# Editing a minibinder against a LysR substrate-binding domain-containing protein

Target, a LysR substrate-binding domain-containing protein from Betaproteobacteria: MPETHVAWTLCETRSVLVASPDYLQRRGAPADPQALAGHDCLGYRRAGGVLSWRFEPAGGGAQVSVPTRGCFAANNSEALREAAIGGLGLAVLSDFTAQRALLDGLLVPVLPDWRPVGLFGDSLCAIRPYSPTVPKAVQVFVAWLREALKEGFPLPR

Starting binder: MKVAVKFEAENISSLKMSQEDAEKIAKVAFAEGKDEVKVLLAFPVEEATNDGYEYGYATLTVKKEN

Predicted structure:
Amino acid sequence: MPETHVAWTLCETRSVLVASPDYLQRRGAPADPQALAGHDCLGYRRAGGVLSWRFEPAGGGAQVSVPTRGCFAANNSEALREAAIGGLGLAVLSDFTAQRALLDGLLVPVLPDWRPVGLFGDSLCAIRPYSPTVPKAVQVFVAWLREALKEGFPLPR
Amino acid sequence: MKVAVKFEAENISSLKMSQEDAEKIAKVAFAEGKDEVKVLLAFPVEEATNDGYEYGYATLTVKKEN
Repeated sequence: MPETHVAWTLCETRSVLVASPDYLQRRGAPADPQALAGHDCLGYRRAGGVLSWRFEPAGGGAQVSVPTRGCFAANNSEALREAAIGGLGLAVLSDFTAQRALLDGLLVPVLPDWRPVGLFGDSLCAIRPYSPTVPKAVQVFVAWLREALKEGFPLPR
Repeated sequence: MKVAVKFEAENISSLKMSQEDAEKIAKVAFAEGKDEVKVLLAFPVEEATNDGYEYGYATLTVKKEN
């Protein structure tokens, strides 16, 4: 059988579409997901593909998927965050990646009536392979993590 | 008998640990005969699928410095 792991859910997490205020001053804010076609969309580089972003309305409803374009790609979310702060375009980031930049005003939410979906899961977990006994140091570390993250990564608003 | 201790994290820039908390966790590891303790986090990656999750992983470490 495939491996079994023990997992501790630490918090919920969610995605947010962001851009710098400077980028939005230059390019205007998109009014809906279809408007992303006229924007620089910062994405992960994957072999052989156009990156599509998927959104659902904040109040619920049908998801929409839009192809994205941009001249910048990175291999991790912190690099995408820094490129977005530098005004290179729009990025979809997890809350734990974007939180500080949003709190400091370096990034602002874009398309706030739409929620990015399908790029990231909705939980942050601690994991380890199953064992009959979990070391006490791990138990104390996980207990610390649960307390430190009990409110997740609240975004400003 | 003073041992320097540090907390290291990747890909979760908002997560910080005070020196006091790092020392408390490290002391438990030391009592178990270890110089460190690691916890693996699974966090969302660029794409998730219906068969399961695609996760990025980060190792959080509290360890003796040196």

All structures and binding outcomes here were computed, and none was measured.

## I25E

Introducing I25E was predicted to impair binding severely. In the starting design, I25 on the binder's first helix rested against target F141 and W144. With glutamate there, the variant could not be placed reliably on the target. The likely problem was burying a charge against aromatic rings, which offer little in return for the water a carboxylate gives up.

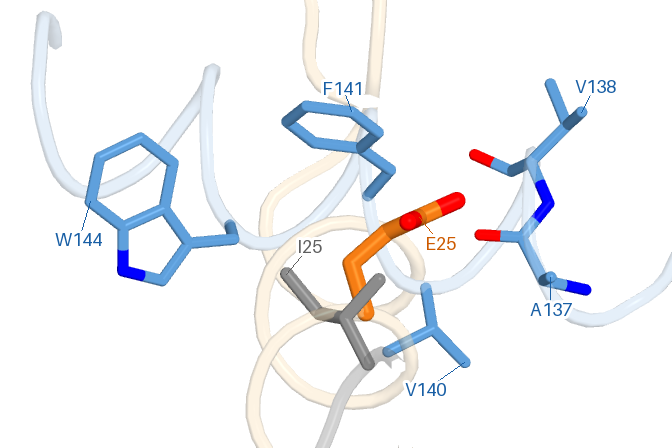
I25E overlaid on the earlier pose near target A137, V138, V140, F141 and W144, with the old side chain gray, the new one orange and target residues blue. The close-ups each come from a single predicted structure, whose polar contacts are dashed; only those that persist from model to model count as bonds in the text.

## Y57L

For Y57L, the predicted binding was about unchanged from the parent sequence. Y57, on the binder's third strand, lay against target I127, which leucine only grazed. Elsewhere, binder P44 picked up target S123, and binder E46 and Y53 reached F120, while E46 lost its backbone hydrogen bond to L119. Either the ring mattered little or these shifts offset its loss.

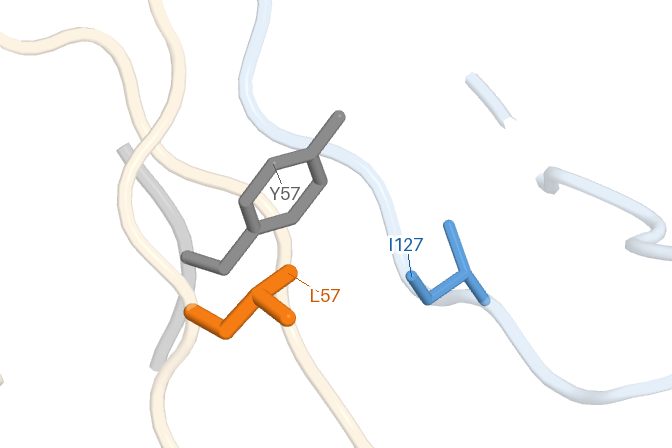
Y57L beside target I127.

## L60I

Honestly, L60I looked like a wash in the prediction. Both side chains reached from the third strand to target F141 and L145, so moving the branch point preserved the hydrophobic contact. Binder S14 lost touch with target F153, and the backbone bond from binder E46 to L119 disappeared, at no evident net cost.

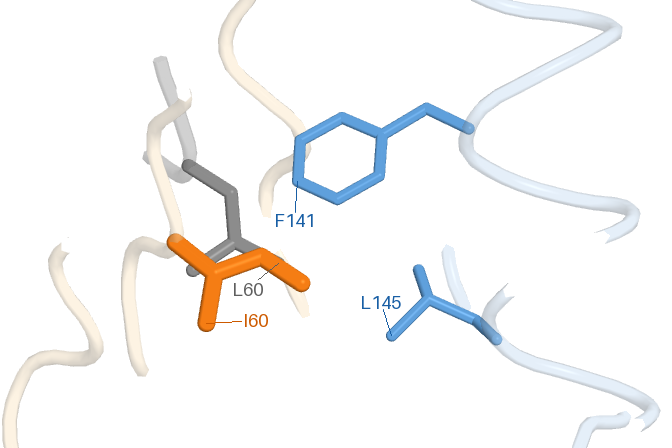
L60I with target F141 and L145.

## L60M

There was reason to expect that L60M would make binding neither stronger nor weaker. Methionine left target L145 and only brushed F141, while binder S14 and Y57 lost their contacts with F153 and I127, respectively. Together with L60I, this suggested that position 60 tolerated different nonpolar shapes.

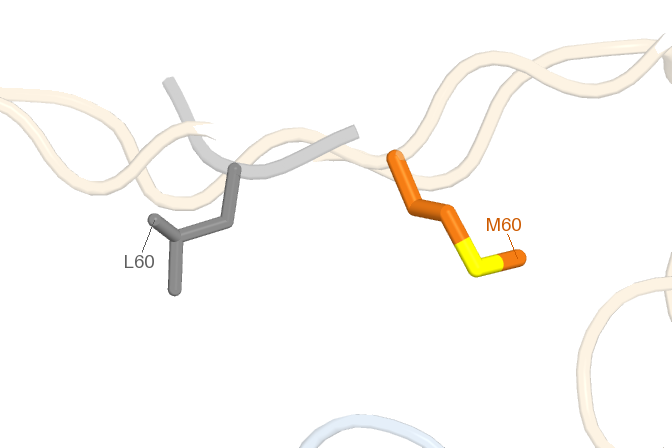
L60M, with the old binder overlaid on the new pose and no target residue close enough to draw.

## E47D

When introduced into this binder, E47D improved predicted binding. E47, in a binder loop, had only skimmed target R46, and the shorter aspartate made no consistent target contact. Those contacts did not explain the gain, though an effect on the loop's shape was possible. This variant became the parent sequence.

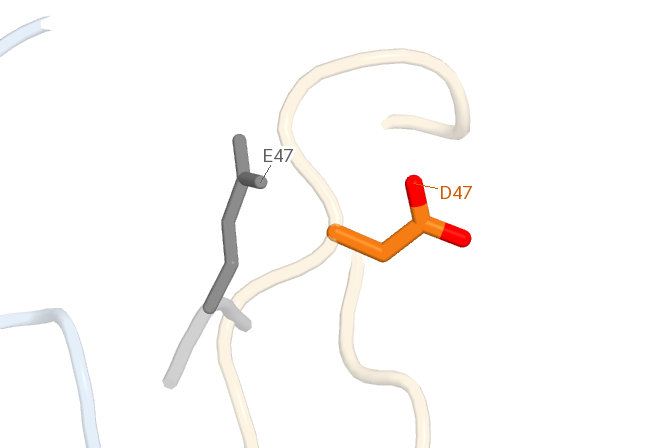
E47D, with the old binder overlaid on the new pose and no target residue near enough to show.

## I12D/E32M

The computed call for I12D/E32M was much weaker binding than the parent sequence. Binder I12, in a loop, had nestled against target F96 and F153 and made a backbone hydrogen bond to E78. Binder E32, on the first helix, had contacted P135 and K136 and hydrogen-bonded to the backbone of K136 and A137.

The variant yielded no trustworthy complex. Aspartate plausibly suited the phenylalanines poorly, and methionine could not reproduce the glutamate's hydrogen bonds, but the two effects could not be separated.

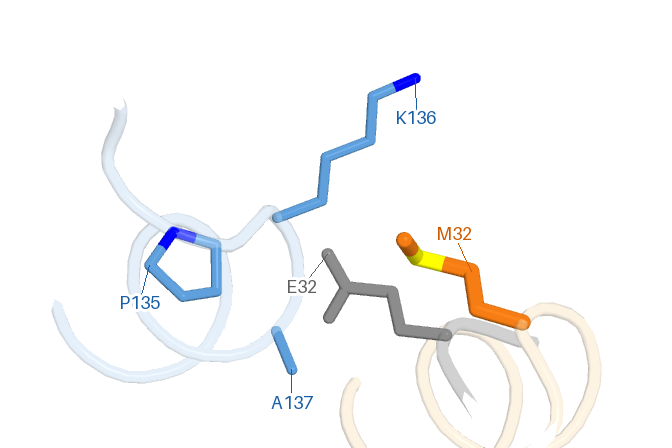
E32M overlaid on the earlier pose beside target P135, K136 and A137.

## E32L

As modelled, E32L looked like a step backward. Leucine gave up the hydrogen bonds and target P135, keeping only a faint touch on K136 and A137. Farther away, binder P44 gained F96, F120 and S123, but binder L41 and F43 left L124, and S14 lost its bond to the F96 backbone. With changes this widespread, the drop could not be pinned on the glutamate's missing bonds alone.

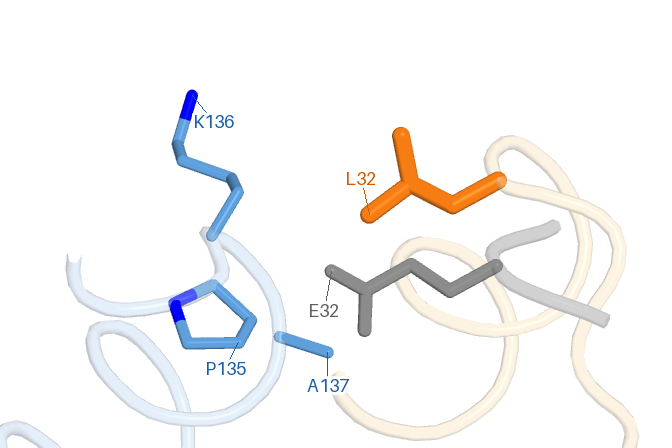
E32L next to target P135, K136 and A137.

## V37L

V37L was expected to make binding weaker. On the binder's second strand, V37 fitted against target A137, V138 and F141; leucine kept A137 and F141 but lost V138. Binder L41, Y57 and L60 also came away from L124, I127 and L145, respectively, despite new contacts from binder F7, K34 and Y53. A compact, strand-favoring valine probably seated the sheet better than the longer leucine.

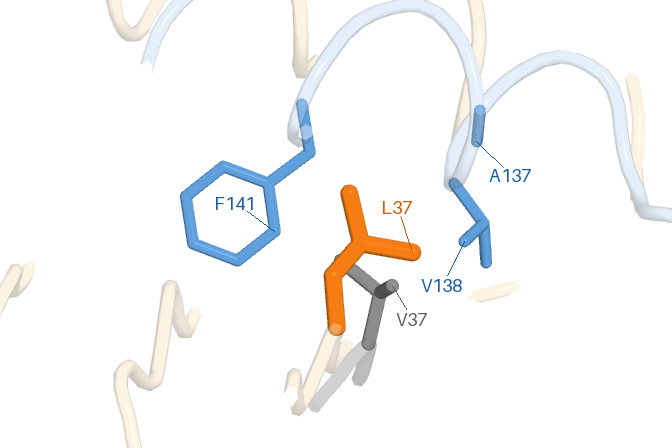
V37L among target A137, V138 and F141.

## E54R

Putting E54R into the binder impaired predicted binding. Neither residue at this third-strand position held a steady target contact, and the only gain was binder V39 meeting target V142. The contacts offered no explanation. Repulsion from nearby target arginines such as R45 was conceivable, but remained a guess.

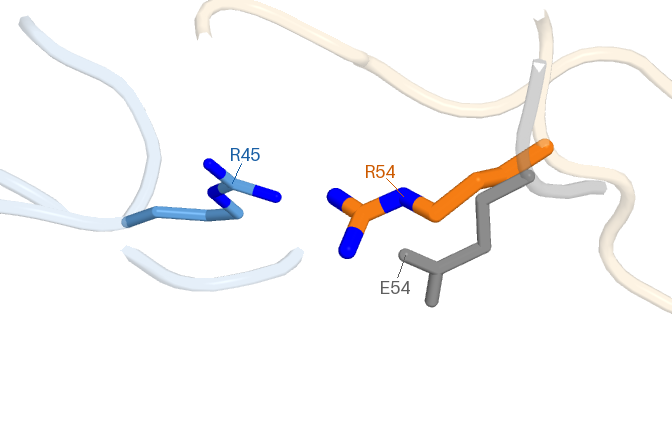
E54R near target R45.

## M17W/E46S

For M17W/E46S, predicted binding was weakened relative to the parent sequence. Binder M17, in the loop before the first helix, had touched target F141 and W144, whereas tryptophan reached only W144. Binder E46, also in a loop, had formed salt bridges with target R46 and R54, and both contacted L119 and bonded to its backbone. Serine traded all of that for a contact with F120.

Binder F7 also left F141, among other shifts. Losing the charge pairing was a plausible cost, but the bulky tryptophan could have contributed too.

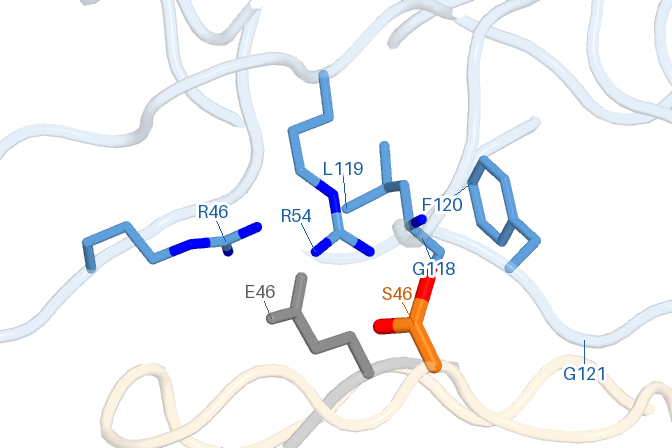
E46S with target R46, R54, G118, L119, F120 and G121.

## M17R/L40I

M17R/L40I looked like a large step backward in the prediction, and no dependable binding pose emerged. Arginine put a charge where binder M17 had met target F141 and W144. Binder L40, on the second strand, had both leaned on target I127 and paired with its backbone. The new charge seemed the likelier culprit, although isoleucine's different branching might have disturbed the strand pairing, and neither edit was tried alone.

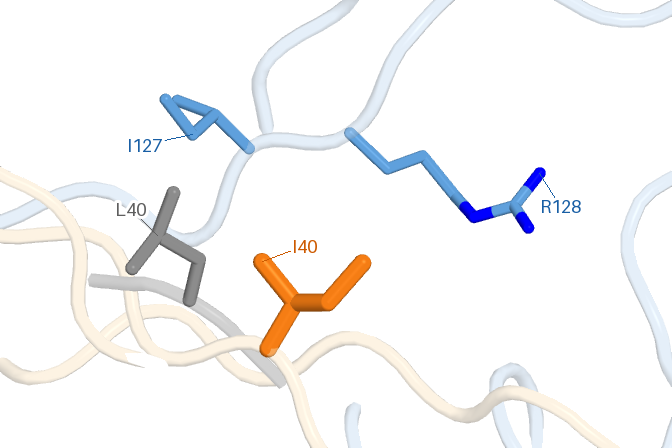
L40I overlaid on the earlier pose by target I127 and R128.

## S14N/V45A

There was reason to expect weaker binding from S14N/V45A. Both edits lay in binder loops. N14 kept serine's hydrogen bond to the target F96 backbone and added a contact with F153. V45 had sat against target Y44 and F120, but alanine only grazed L119 and F120.

Its neighbors, binder P44 and E46, found new side-chain contacts but lost their backbone bonds to G121 and L119, and binder I12 left F96. That pattern suggested valine helped seat this stretch, though S14N could not be cleared.

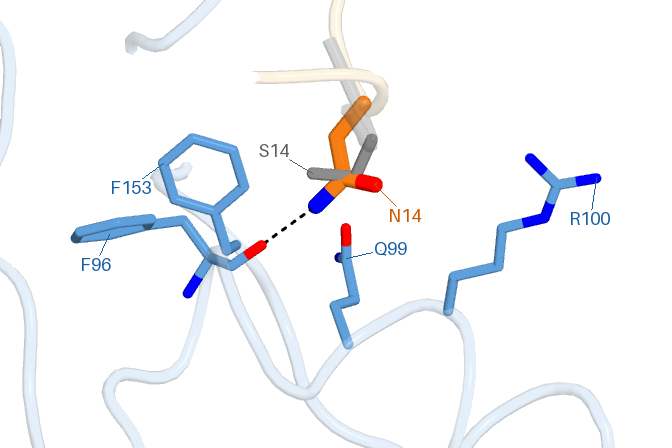
S14N near target F96, Q99, R100 and F153.

## E32Y

In this binder, E32Y had essentially no effect on predicted binding. Tyrosine lay against target K136 but gave up P135 and the hydrogen bonds to the K136 and A137 backbone. Those bonds were therefore apparently dispensable. Perhaps a broad ring along the lysine's aliphatic stem compensated in a way that leucine had not.

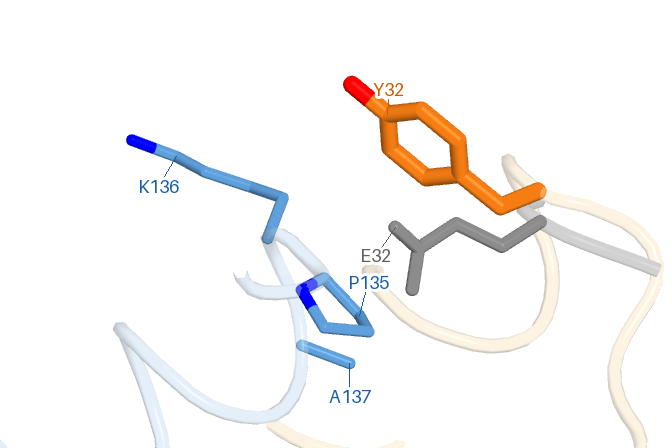
E32Y beside target P135, K136 and A137.

## Y55F

The computed call for Y55F was about level with the parent sequence. Y55, on the third strand, had touched target M1 and hydrogen-bonded to its backbone. Phenylalanine lost that bond but contacted both M1 and P2, suggesting that the hydroxyl added little at this end of the target chain.

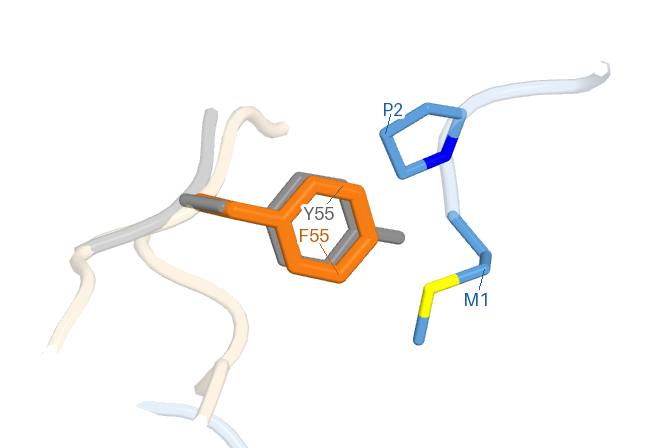
Y55F with target M1 and P2.

## M17I/P44R

Honestly, M17I/P44R looked like an improvement in the prediction. I17 kept target W144 but let go of F141. At the end of the binder's second strand, R44 retained the backbone hydrogen bond to target G121 without proline's packing there. Binder F7 gained W144, and binder N11 gained F96 and a backbone bond to E78, while S14, V39 and L41 each lost contacts.

The benefit may have come from this resettling, since neither new side chain added a partner, and neither edit could take the credit alone. Both were carried forward with E47D as the parent sequence.

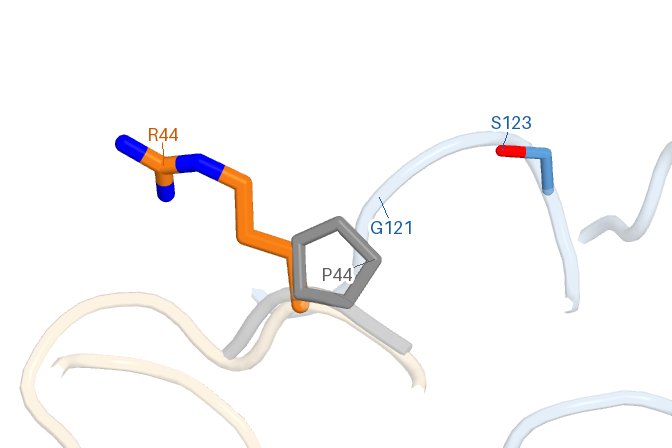
P44R near target G121 and S123.

## S13D

S13D was expected to make binding weaker. S13, in a binder loop, had only brushed target R100. Aspartate sat more closely against it, but no salt bridge appeared. Binder F7 lost F141 and W144, and F43 lost F120, while binder V39 and L41 gained hydrophobic contacts. The lost aromatic packing may have outweighed any attraction to the arginine.

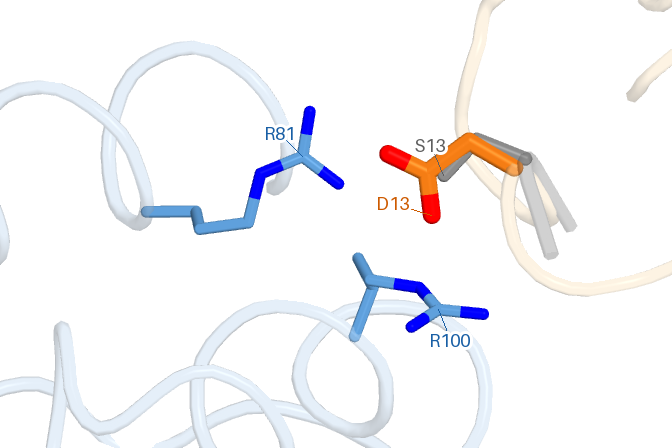
S13D with target R81 and R100.

## R44N/V45Y

Introducing R44N/V45Y impaired predicted binding. Binder N44 kept the backbone bond to target G121 and added one to S123, and Y45 contacted target Y44 and F120 just as valine had. However, binder E46 lost both its packing and its backbone bond with L119, and N11 left F96. The larger ring may have displaced the loop, although the edit at 44 could also have been responsible.

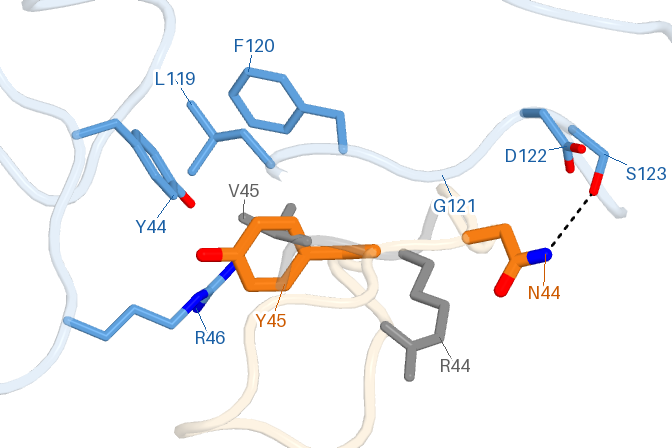
R44N/V45Y amid target Y44, R46, L119, F120, G121, D122 and S123.

## E10D/S14V

For E10D/S14V, predicted binding was about the same as for the parent sequence. Either acid at binder loop position 10 only skimmed target E78. V14 exchanged serine's hydrogen bond to Q99 for packing against it and kept R100, while binder N11 gained a contact and a hydrogen bond with T97. These trades apparently balanced, and the edits were not kept.

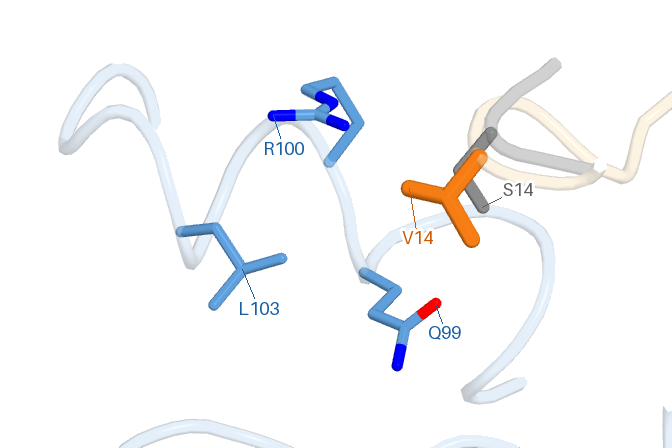
S14V beside target Q99, R100 and L103.

## What the predictions favor against this target

The best design carried M17I/P44R/E47D, had a confidently modelled interface, and was predicted to bind far better than the starting design.

Final binder: MKVAVKFEAENISSLKISQEDAEKIAKVAFAEGKDEVKVLLAFRVEDATNDGYEYGYATLTVKKEN

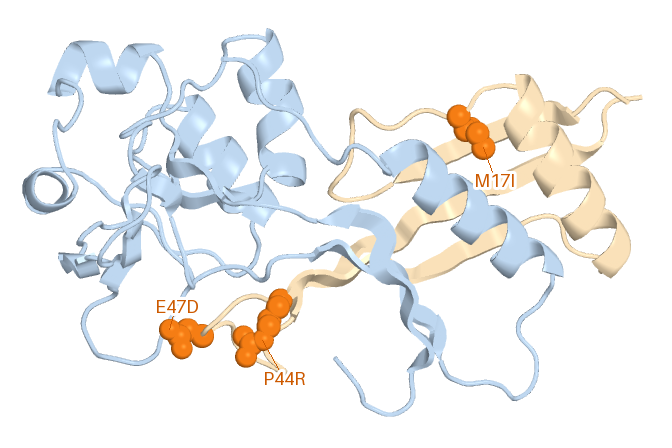
The whole final complex, with the target pale blue, the binder pale orange and side chains that differ from the start as orange spheres.

The predictions favored nonpolar cover over the target helix bearing A137, F141 and W144, supplied by binder F7, L15, I17, I25, V28, V37, V39 and L60. Position 25 suited a hydrophobe and 37 a compact valine, while 60 accepted leucine, isoleucine or methionine. Binder I12 covered another hydrophobic patch at target L124 and F153. Every variant that put a charge at 12, 17 or 25 fared far worse, though only I25E was tried alone.

The models also favored backbone pairing, from binder L40, A42, R44 and E46 to target I127, C125, G121 and L119, respectively. Around that stretch, the best design had F43 against target F96, F120 and L124, valine at 45, glutamate at 46 and aspartate at 47. Shrinking or enlarging V45 and removing the E46 charge each came with weaker predicted binding, always alongside another edit.

At the edges, the predictions allowed glutamate or tyrosine at 32, tyrosine or phenylalanine at 55, and tyrosine or leucine at 57. They argued against leucine at 32 or 37, aspartate at 13, and arginine in place of E54, which in the final model hydrogen-bonded to target Y44 and S77.